# Designing a minibinder for very-long-chain 3-oxoacyl-CoA synthase

The target is very-long-chain 3-oxoacyl-CoA synthase from Pentapetalae.

Target sequence: MAIAGNALKTNITTLGPLVLPVSEQLLFFVTLVARKNSSTRIKPYIPDFKLAFDHFCIHAGGRAVIDELEKNLRLEPIHVEASRMTLHRFGNTSSSSIWYELAYIEAKGRIRKGQRVWQIAFGSGFKCNSAVWEALRNVKPSANSPWLDCIDRYPVKILH

Starting binder: QYYRPQYVISVVLVDDDDDDDTELVLFALALSLRLRLDDDDDDDKSFTFTTTTKNFDLTVIAFS

The two are predicted to dock like this:
């Protein structure tokens, strides 16, 4: 997590207690206390943010950041699909990428009422921003969605 | 309107300090903020918290 290291760590440590069930908060806290009180190295507990969020939008400068977040947060391929397909279809769209990603999830018909979306952006290696949204209804793609003409062709296999 | 904002969290690092005590302080702060938000029944009030330390700038916006 070198690119997004301490900024991400600070961001998710702040976000966790705001969005996670008490059981995850207790696991994080107990592990943190045990690490400080023990001469034995105890691995930090990374909470399962899949318990708080249904959809993830990663604003990333490239494949490596998406790969790193998928690994470190233990996300599944479905959770990073929108980010990967946006990078493949449109390239690095800067600040617009999180909106292309949300549009992807909408075009796939995956946004259901009450579901939460976590948008994550990194800048310069020293900045990390999170935005959390709750869907107020099942969301259909707009008539202006950038995916309307092509969504049926996605996801595609990305070859390395 | 299709989405309600819940939180915005902005972090800007000032110093690259990897300190477990920082994590404990942040956890306690975030839990305190959550408890205040759960206890407050003012439906139309957003809440903004900003702190500046020698390690980072943190802004939390919570929407109600």
């Amino acid at each position: 997590m070198a690119i997004a290291g301490n900024a991400l760590k600070t961001n998710i440590t702040t976000l966790g207690p705001l969005v996670l069930p008490v059981s995850e908060q207790l696991l994080f806290f107990v592990t943190l206390v045990a690490r400080k009180n023990s001469s034995t190295r105890i691995k930090p507990y990374i909470p399962d943010f899949k318990l708080a969020f249904d959809h993830f939008c990663i604003h990333a400068g490239g494949r490596a950041v998406i790969d790193e977040l998928e690994k470190n947060l233990r996300l599944e391929p479905i959770h990073v699909e929108a980010s990967r397909m946006t990078l493949h279809r449109f390239g690095n769209t800067s600040s617009s990428s999180i909106w292309y990603e949300l549009a992807y999830i909408e075009a796939k018909g995956r946004i259901r009422k009450g579901q939460r979306v976590w948008q994550i952006a990194f800048g310069s290696g020293f900045k990390c921003n999170s935005a959390v949204w709750e869907a107020l209804r099942n969301v259909k793609p707009s008539a202006n969605s950038p995916w309307l003409d092509c969504i049926d062709r996605y996801p595609v296999k990305i070859l390395h | 309107q299709y989405y309600r904002p819940q939180y915005v969290i902005s972090v800007v690092l000032v110093d690259d300090d990897d300190d477990d005590d920082t994590e404990l302080v942040l956890f306690a702060l975030a839990l305190s903020l959550r408890l205040r938000l759960d206890d407050d029944d003012d439906d139309d009030k957003s809440f903004t918290f900003t702190t500046t330390t020698k390690n980072f700038d943190l802004t939390v916006i919570a929407f109600s």

Every structure and outcome here is a computed prediction, not a measurement.

## I9->V and E23->L

Problem: This variant and the starting design are predicted to bind about equally. True or false?

Solution: False; predicted binding improves, making this the running best. On the binder's first strand, V9 keeps its backbone hydrogen bonds but loses target L15. On its helix, L23 trades salt bridges to target K9 and R35 for packing against T13. Neither mutation can be credited alone.

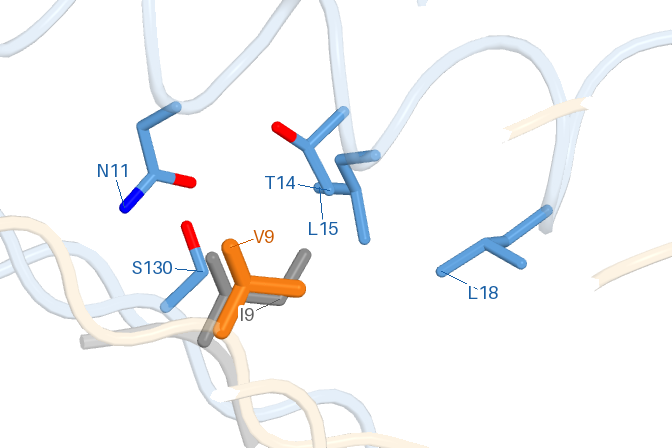
I9->V, old side chain gray and new orange, with target N11, T14 and L15 in blue. In every panel, a dashed line is a polar contact in that particular model; only those that persist from model to model count as bonds in the text.

## Y7->E and V11->I

Problem: Describe the resulting change in predicted affinity.

Solution: It falls sharply. Binder Y7 had contacted target L18, V19 and V132, a nonpolar patch that probably disfavors a charge. However, the variant cannot be placed reliably, so either strand mutation could be responsible.

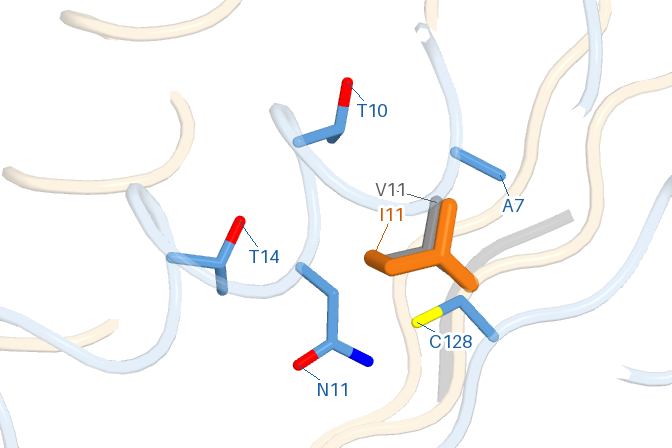
V11->I with target A7, T10, N11 and C128.

## L13->A and L31->Q

Problem: Are these mutations likely to strengthen binding?

Solution: No, they are predicted to weaken it. Helix residue Q31 gains a hydrogen bond to target Q25, but strand residue A13 stops packing against target N6 and F126. That loss may outweigh the gain.

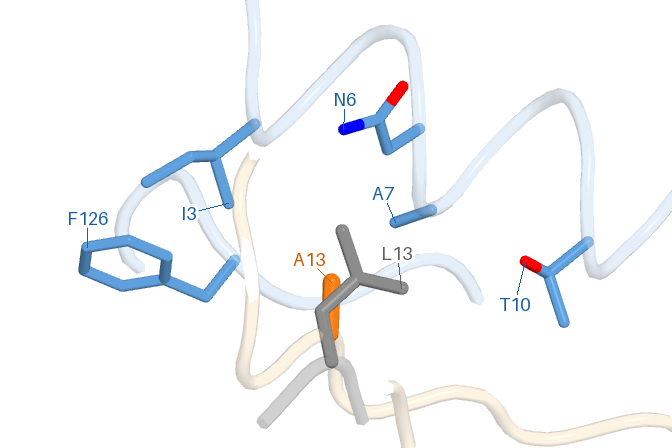
L13->A with target N6, A7 and F126.

## Y2->F and L26->Y

Problem: If you tried this pair, what would you anticipate for binding?

Solution: A predicted decline. Loop residue F2 retains tyrosine's contacts with target L136, R137 and V139. Helix residue Y26 keeps target T10 but loses T13, making its bulky ring the likelier cause.

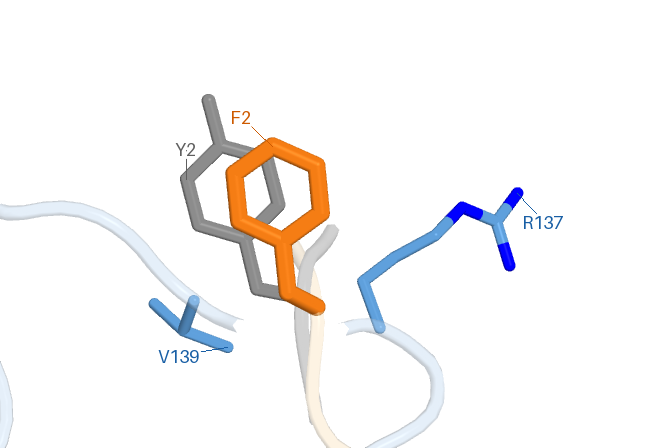
Y2->F with target R137 and V139.

## Y7->A and R34->W

Problem: This variant and the running best have similar predicted affinity. True or false?

Solution: False; the variant's is far lower. Binder A7 no longer reaches target L18 or V19. In the helix, W34 loses arginine's hydrogen bonds to the target backbone at P17 and L18 and finds no stable replacement. Both mutations strip contacts from the same patch.

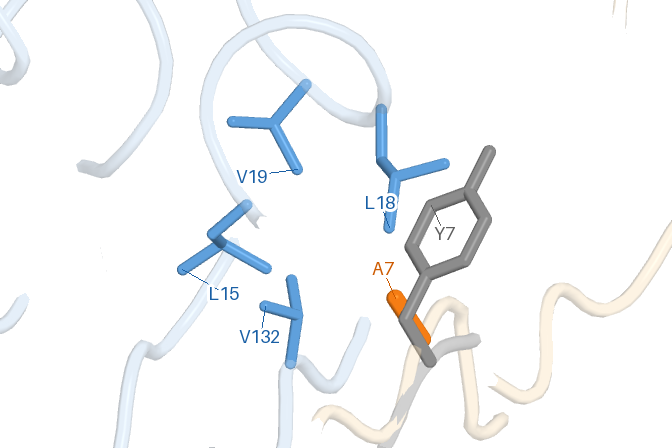
Y7->A with target L18, V19 and V132.

## A30->N

Problem: How does predicted affinity respond?

Solution: It falls. Helix position 30 still rests against target T14 and P17, but binder L24 loses target K36, and binder R34 loses its hydrogen bond to target L18. The larger, polar asparagine may nudge the helix aside.

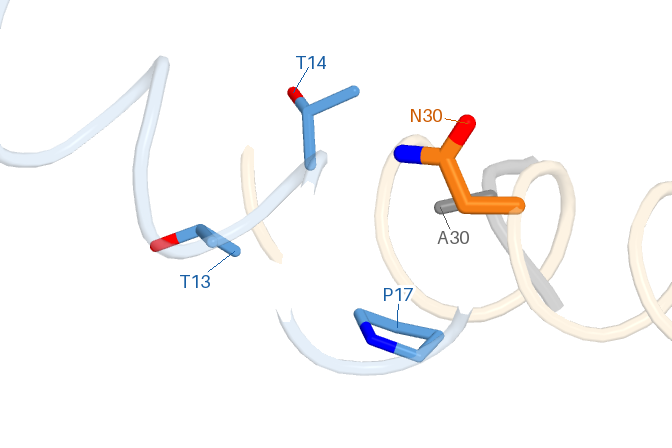
A30->N with target T13, T14 and P17.

## L13->Y

Problem: Is this mutation likely to strengthen binding?

Solution: No, modelled binding weakens. Binder Y13 keeps the backbone hydrogen bond with target F126 but, like alanine, no longer packs against that residue. Leucine's shape seems to fit better.

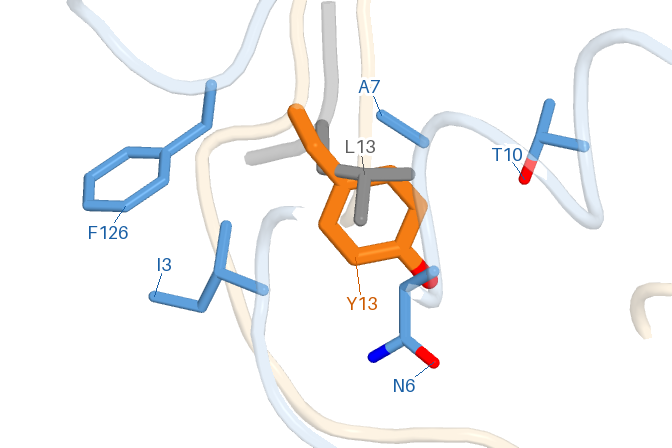
L13->Y with target N6, A7 and F126.

## R34->K

Problem: What would you anticipate from this swap?

Solution: An improvement in predicted binding, so K34 joins the running best. Lysine gives up arginine's hydrogen bonds to the target backbone and lies against target P17 as well as L18. Its flexible hydrocarbon stem may suit these nonpolar residues.

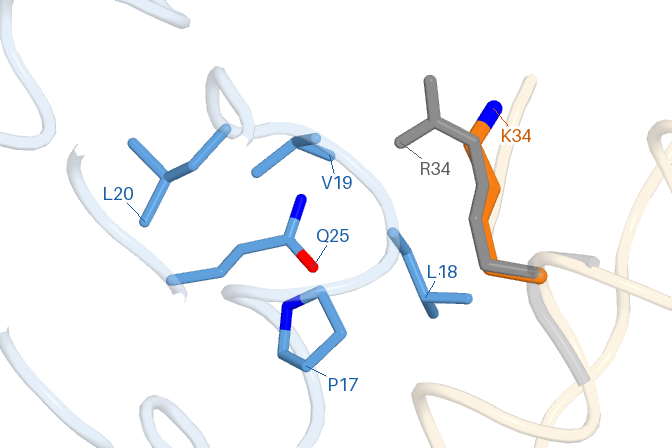
R34->K with target P17 and L18.

## L24->E and L31->S

Problem: Predicted binding stays near that of the running best. True or false?

Solution: False; it worsens. On the binder's helix, E24 forms a salt bridge with target K36 but abandons F29 and L32. Binder position 31 only grazes the target before and after, so lost hydrophobic packing is the likelier explanation.

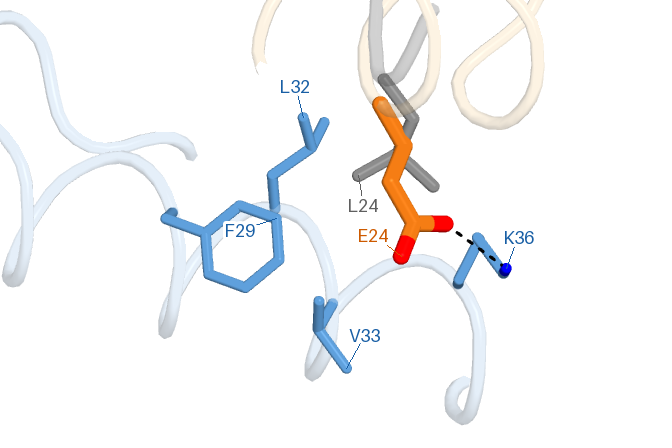
L24->E with target F29, L32 and K36.

## V11->W

Problem: Describe the effect on predicted affinity.

Solution: It drops steeply. Binder W11 stops packing against target N11, and binder Y3, V9 and K34 also lose contacts. Tryptophan seems too large here, disturbing even distant parts of the interface.

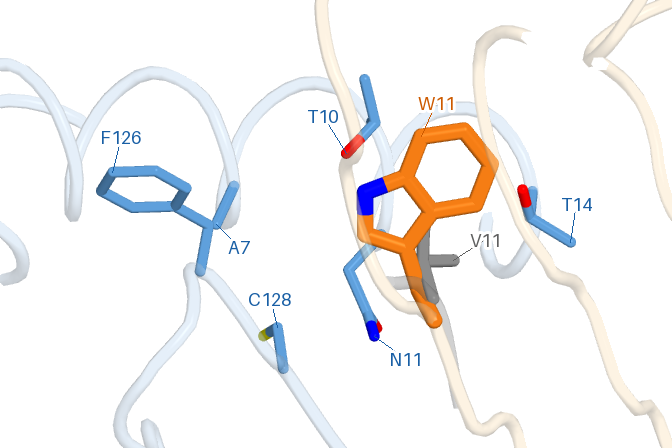
V11->W with target T10, N11 and C128.

## S10->D

Problem: Is stronger binding likely?

Solution: No, the prediction is about neutral, and serine stays. This strand position loses its hydrogen bond to target N129, which apparently contributes little.

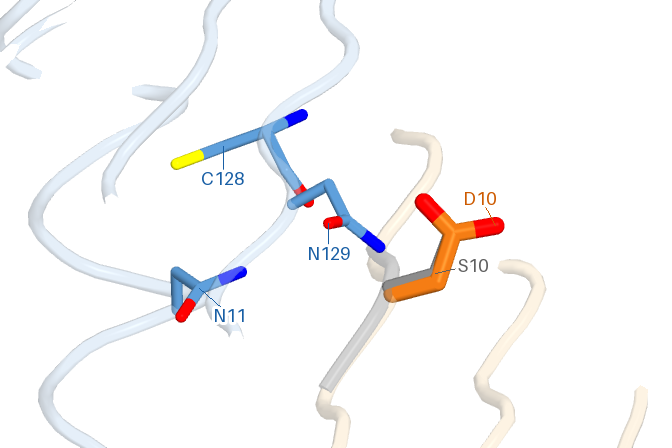
S10->D with target N11, C128 and N129.

## R4->V

Problem: If you tried this mutation, what would you expect?

Solution: Essentially no change in predicted binding, and arginine stays. Strand residue V4 loses the salt bridge to target E134 but preserves the backbone hydrogen bond there and the packing against target L136. The charge pair looks dispensable.

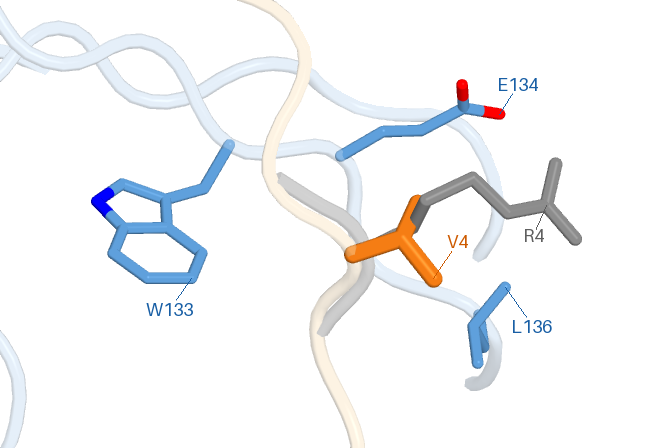
R4->V with target W133, E134 and L136.

## Y7->N

Problem: This variant and the running best are expected to bind about equally. True or false?

Solution: False; predicted binding is far worse. Binder N7 still touches target L18 and V132, but loses V19 and the hydrogen bond to L18's backbone. This lone mutation suggests that tyrosine's reach, with a hydroxyl beyond a nonpolar ring, matters greatly.

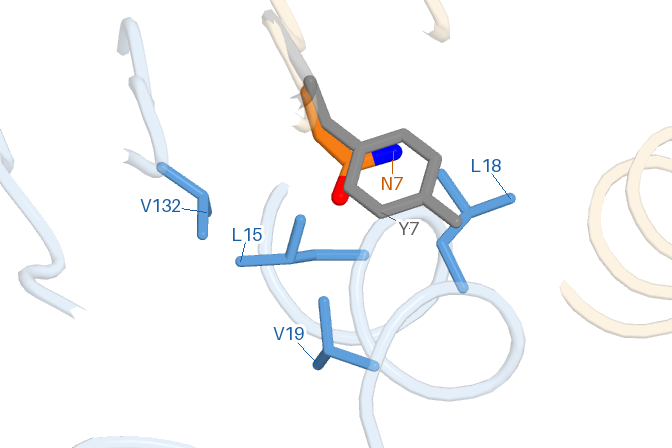
Y7->N with target L18, V19 and V132.

## V11->I and D18->V

Problem: What happens to predicted affinity?

Solution: It rises, and both mutations enter the running best. Binder I11 keeps valine's contacts, while loop residue V18 exchanges a salt bridge with target K9 for packing against T10. Added nonpolar contact may help, though the effects are not separated. Since isoleucine is tolerated here, Y7->E probably drove the earlier decline.

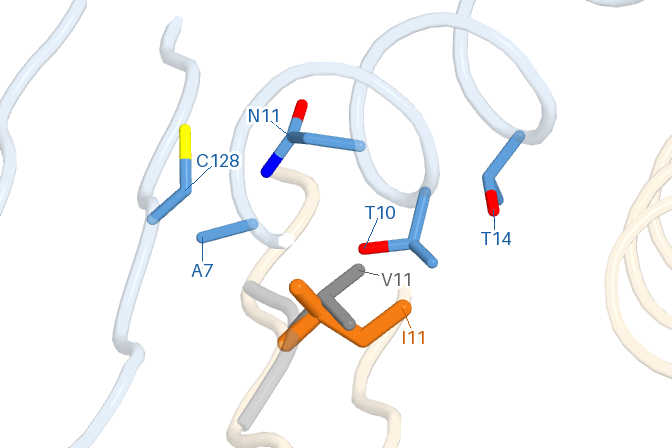
V11->I with target T10, N11, T14 and C128.

## V8->I and V12->E

Problem: Is this pair likely to strengthen binding?

Solution: No, it is predicted to be roughly neutral and is not kept. Binder position 8 still only brushes target S130 and A131. Binder E12 lies against target K127 as valine does, forming no salt bridge despite the opposite charges.

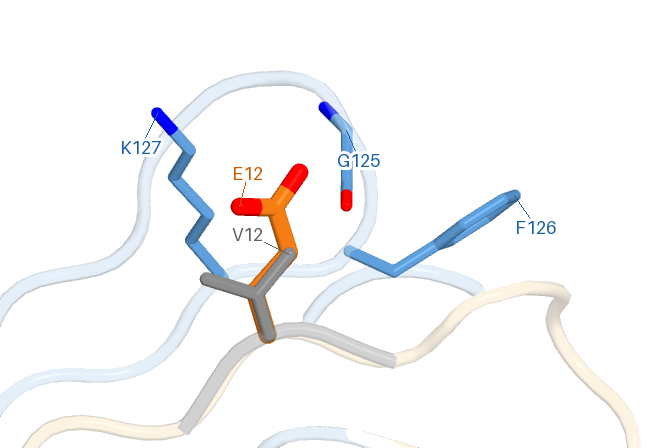
V12->E with target G125, F126 and K127.

## R4->K and V8->K

Problem: What outcome would you anticipate from these lysines?

Solution: A large decline in predicted binding. Binder K8 takes over position 4's backbone pairing with target E134, while binder K4 lands near target R137, another positive charge. The strand appears to slip out of register, though neither mutation is tested alone.

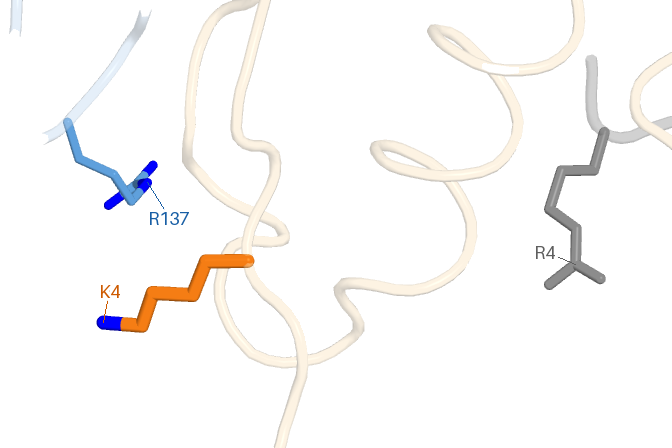
R4->K with target R137, the old binder overlaid on the new pose.

## Y3->W and Q6->G

Problem: This variant roughly matches the running best in predicted binding. True or false?

Solution: True, and the running best stands. Binder W3 adds contacts with target V117 and E134, while binder G6 loses glutamine's hydrogen bonds to target R116 and E134. These strand changes may cancel, or each may matter little.

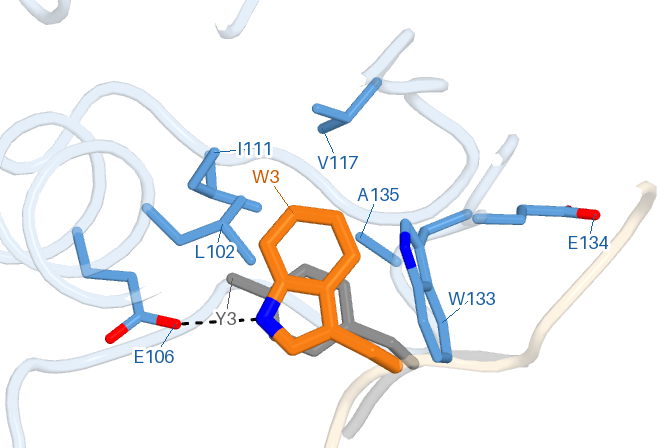
Y3->W with target L102, E106, I111, V117 and W133.

## I11->N and L24->M

Problem: Describe the change in predicted affinity.

Solution: It falls. The binder's new asparagine adds hydrogen bonds to target A7 and N11, but binder M24 loses target F29, and binder V18 and L23 lose target T10. The polar gains apparently cannot offset the lost packing; either mutation may be responsible.

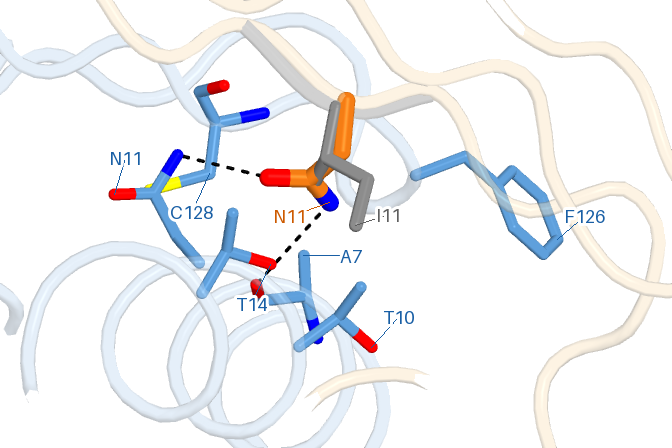
I11->N with target A7, T10, N11 and C128.

## The overall best design

The best design carries I9->V, V11->I, D18->V, E23->L and R34->K. It is predicted to bind far better than the start, with a confidently modelled interface.

Final sequence: QYYRPQYVVSIVLVDDDVDDDTLLVLFALALSLKLRLDDDDDDDKSFTFTTTTKNFDLTVIAFS

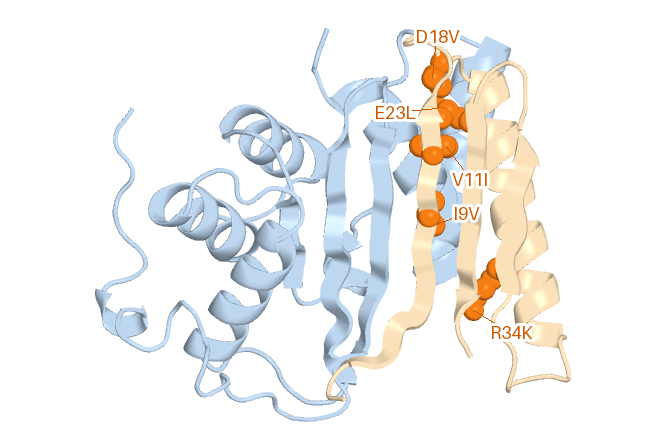
The final complex, target pale blue and binder pale orange, with side chains that differ from the start as orange spheres.

## What this target wants

The predictions favor a binder strand whose backbone pairs with the target from F126 to L136, alongside a helix that covers nonpolar patches on the target's helices.

On the binder's strand, they favor tyrosine at 7 to reach target L18 and V19, a modest branched hydrophobic residue at 11, and leucine at 13 against target F126. Position 3 accepts either aromatic tried, while the salt bridge at 4 and hydrogen bond at 10 appear optional.

On the binder's helix, they favor leucine at 24, small alanine at 30 and lysine at 34. Binder F27 packs broadly but is never varied. The best design also has nonpolar residues at 18 and 23, each introduced with a partner mutation.

The predictions argue against shortening binder residue 7, putting a bulky ring at 11, placing lysines at both 4 and 8, and sacrificing packing at 13 or 24 for new polar contacts.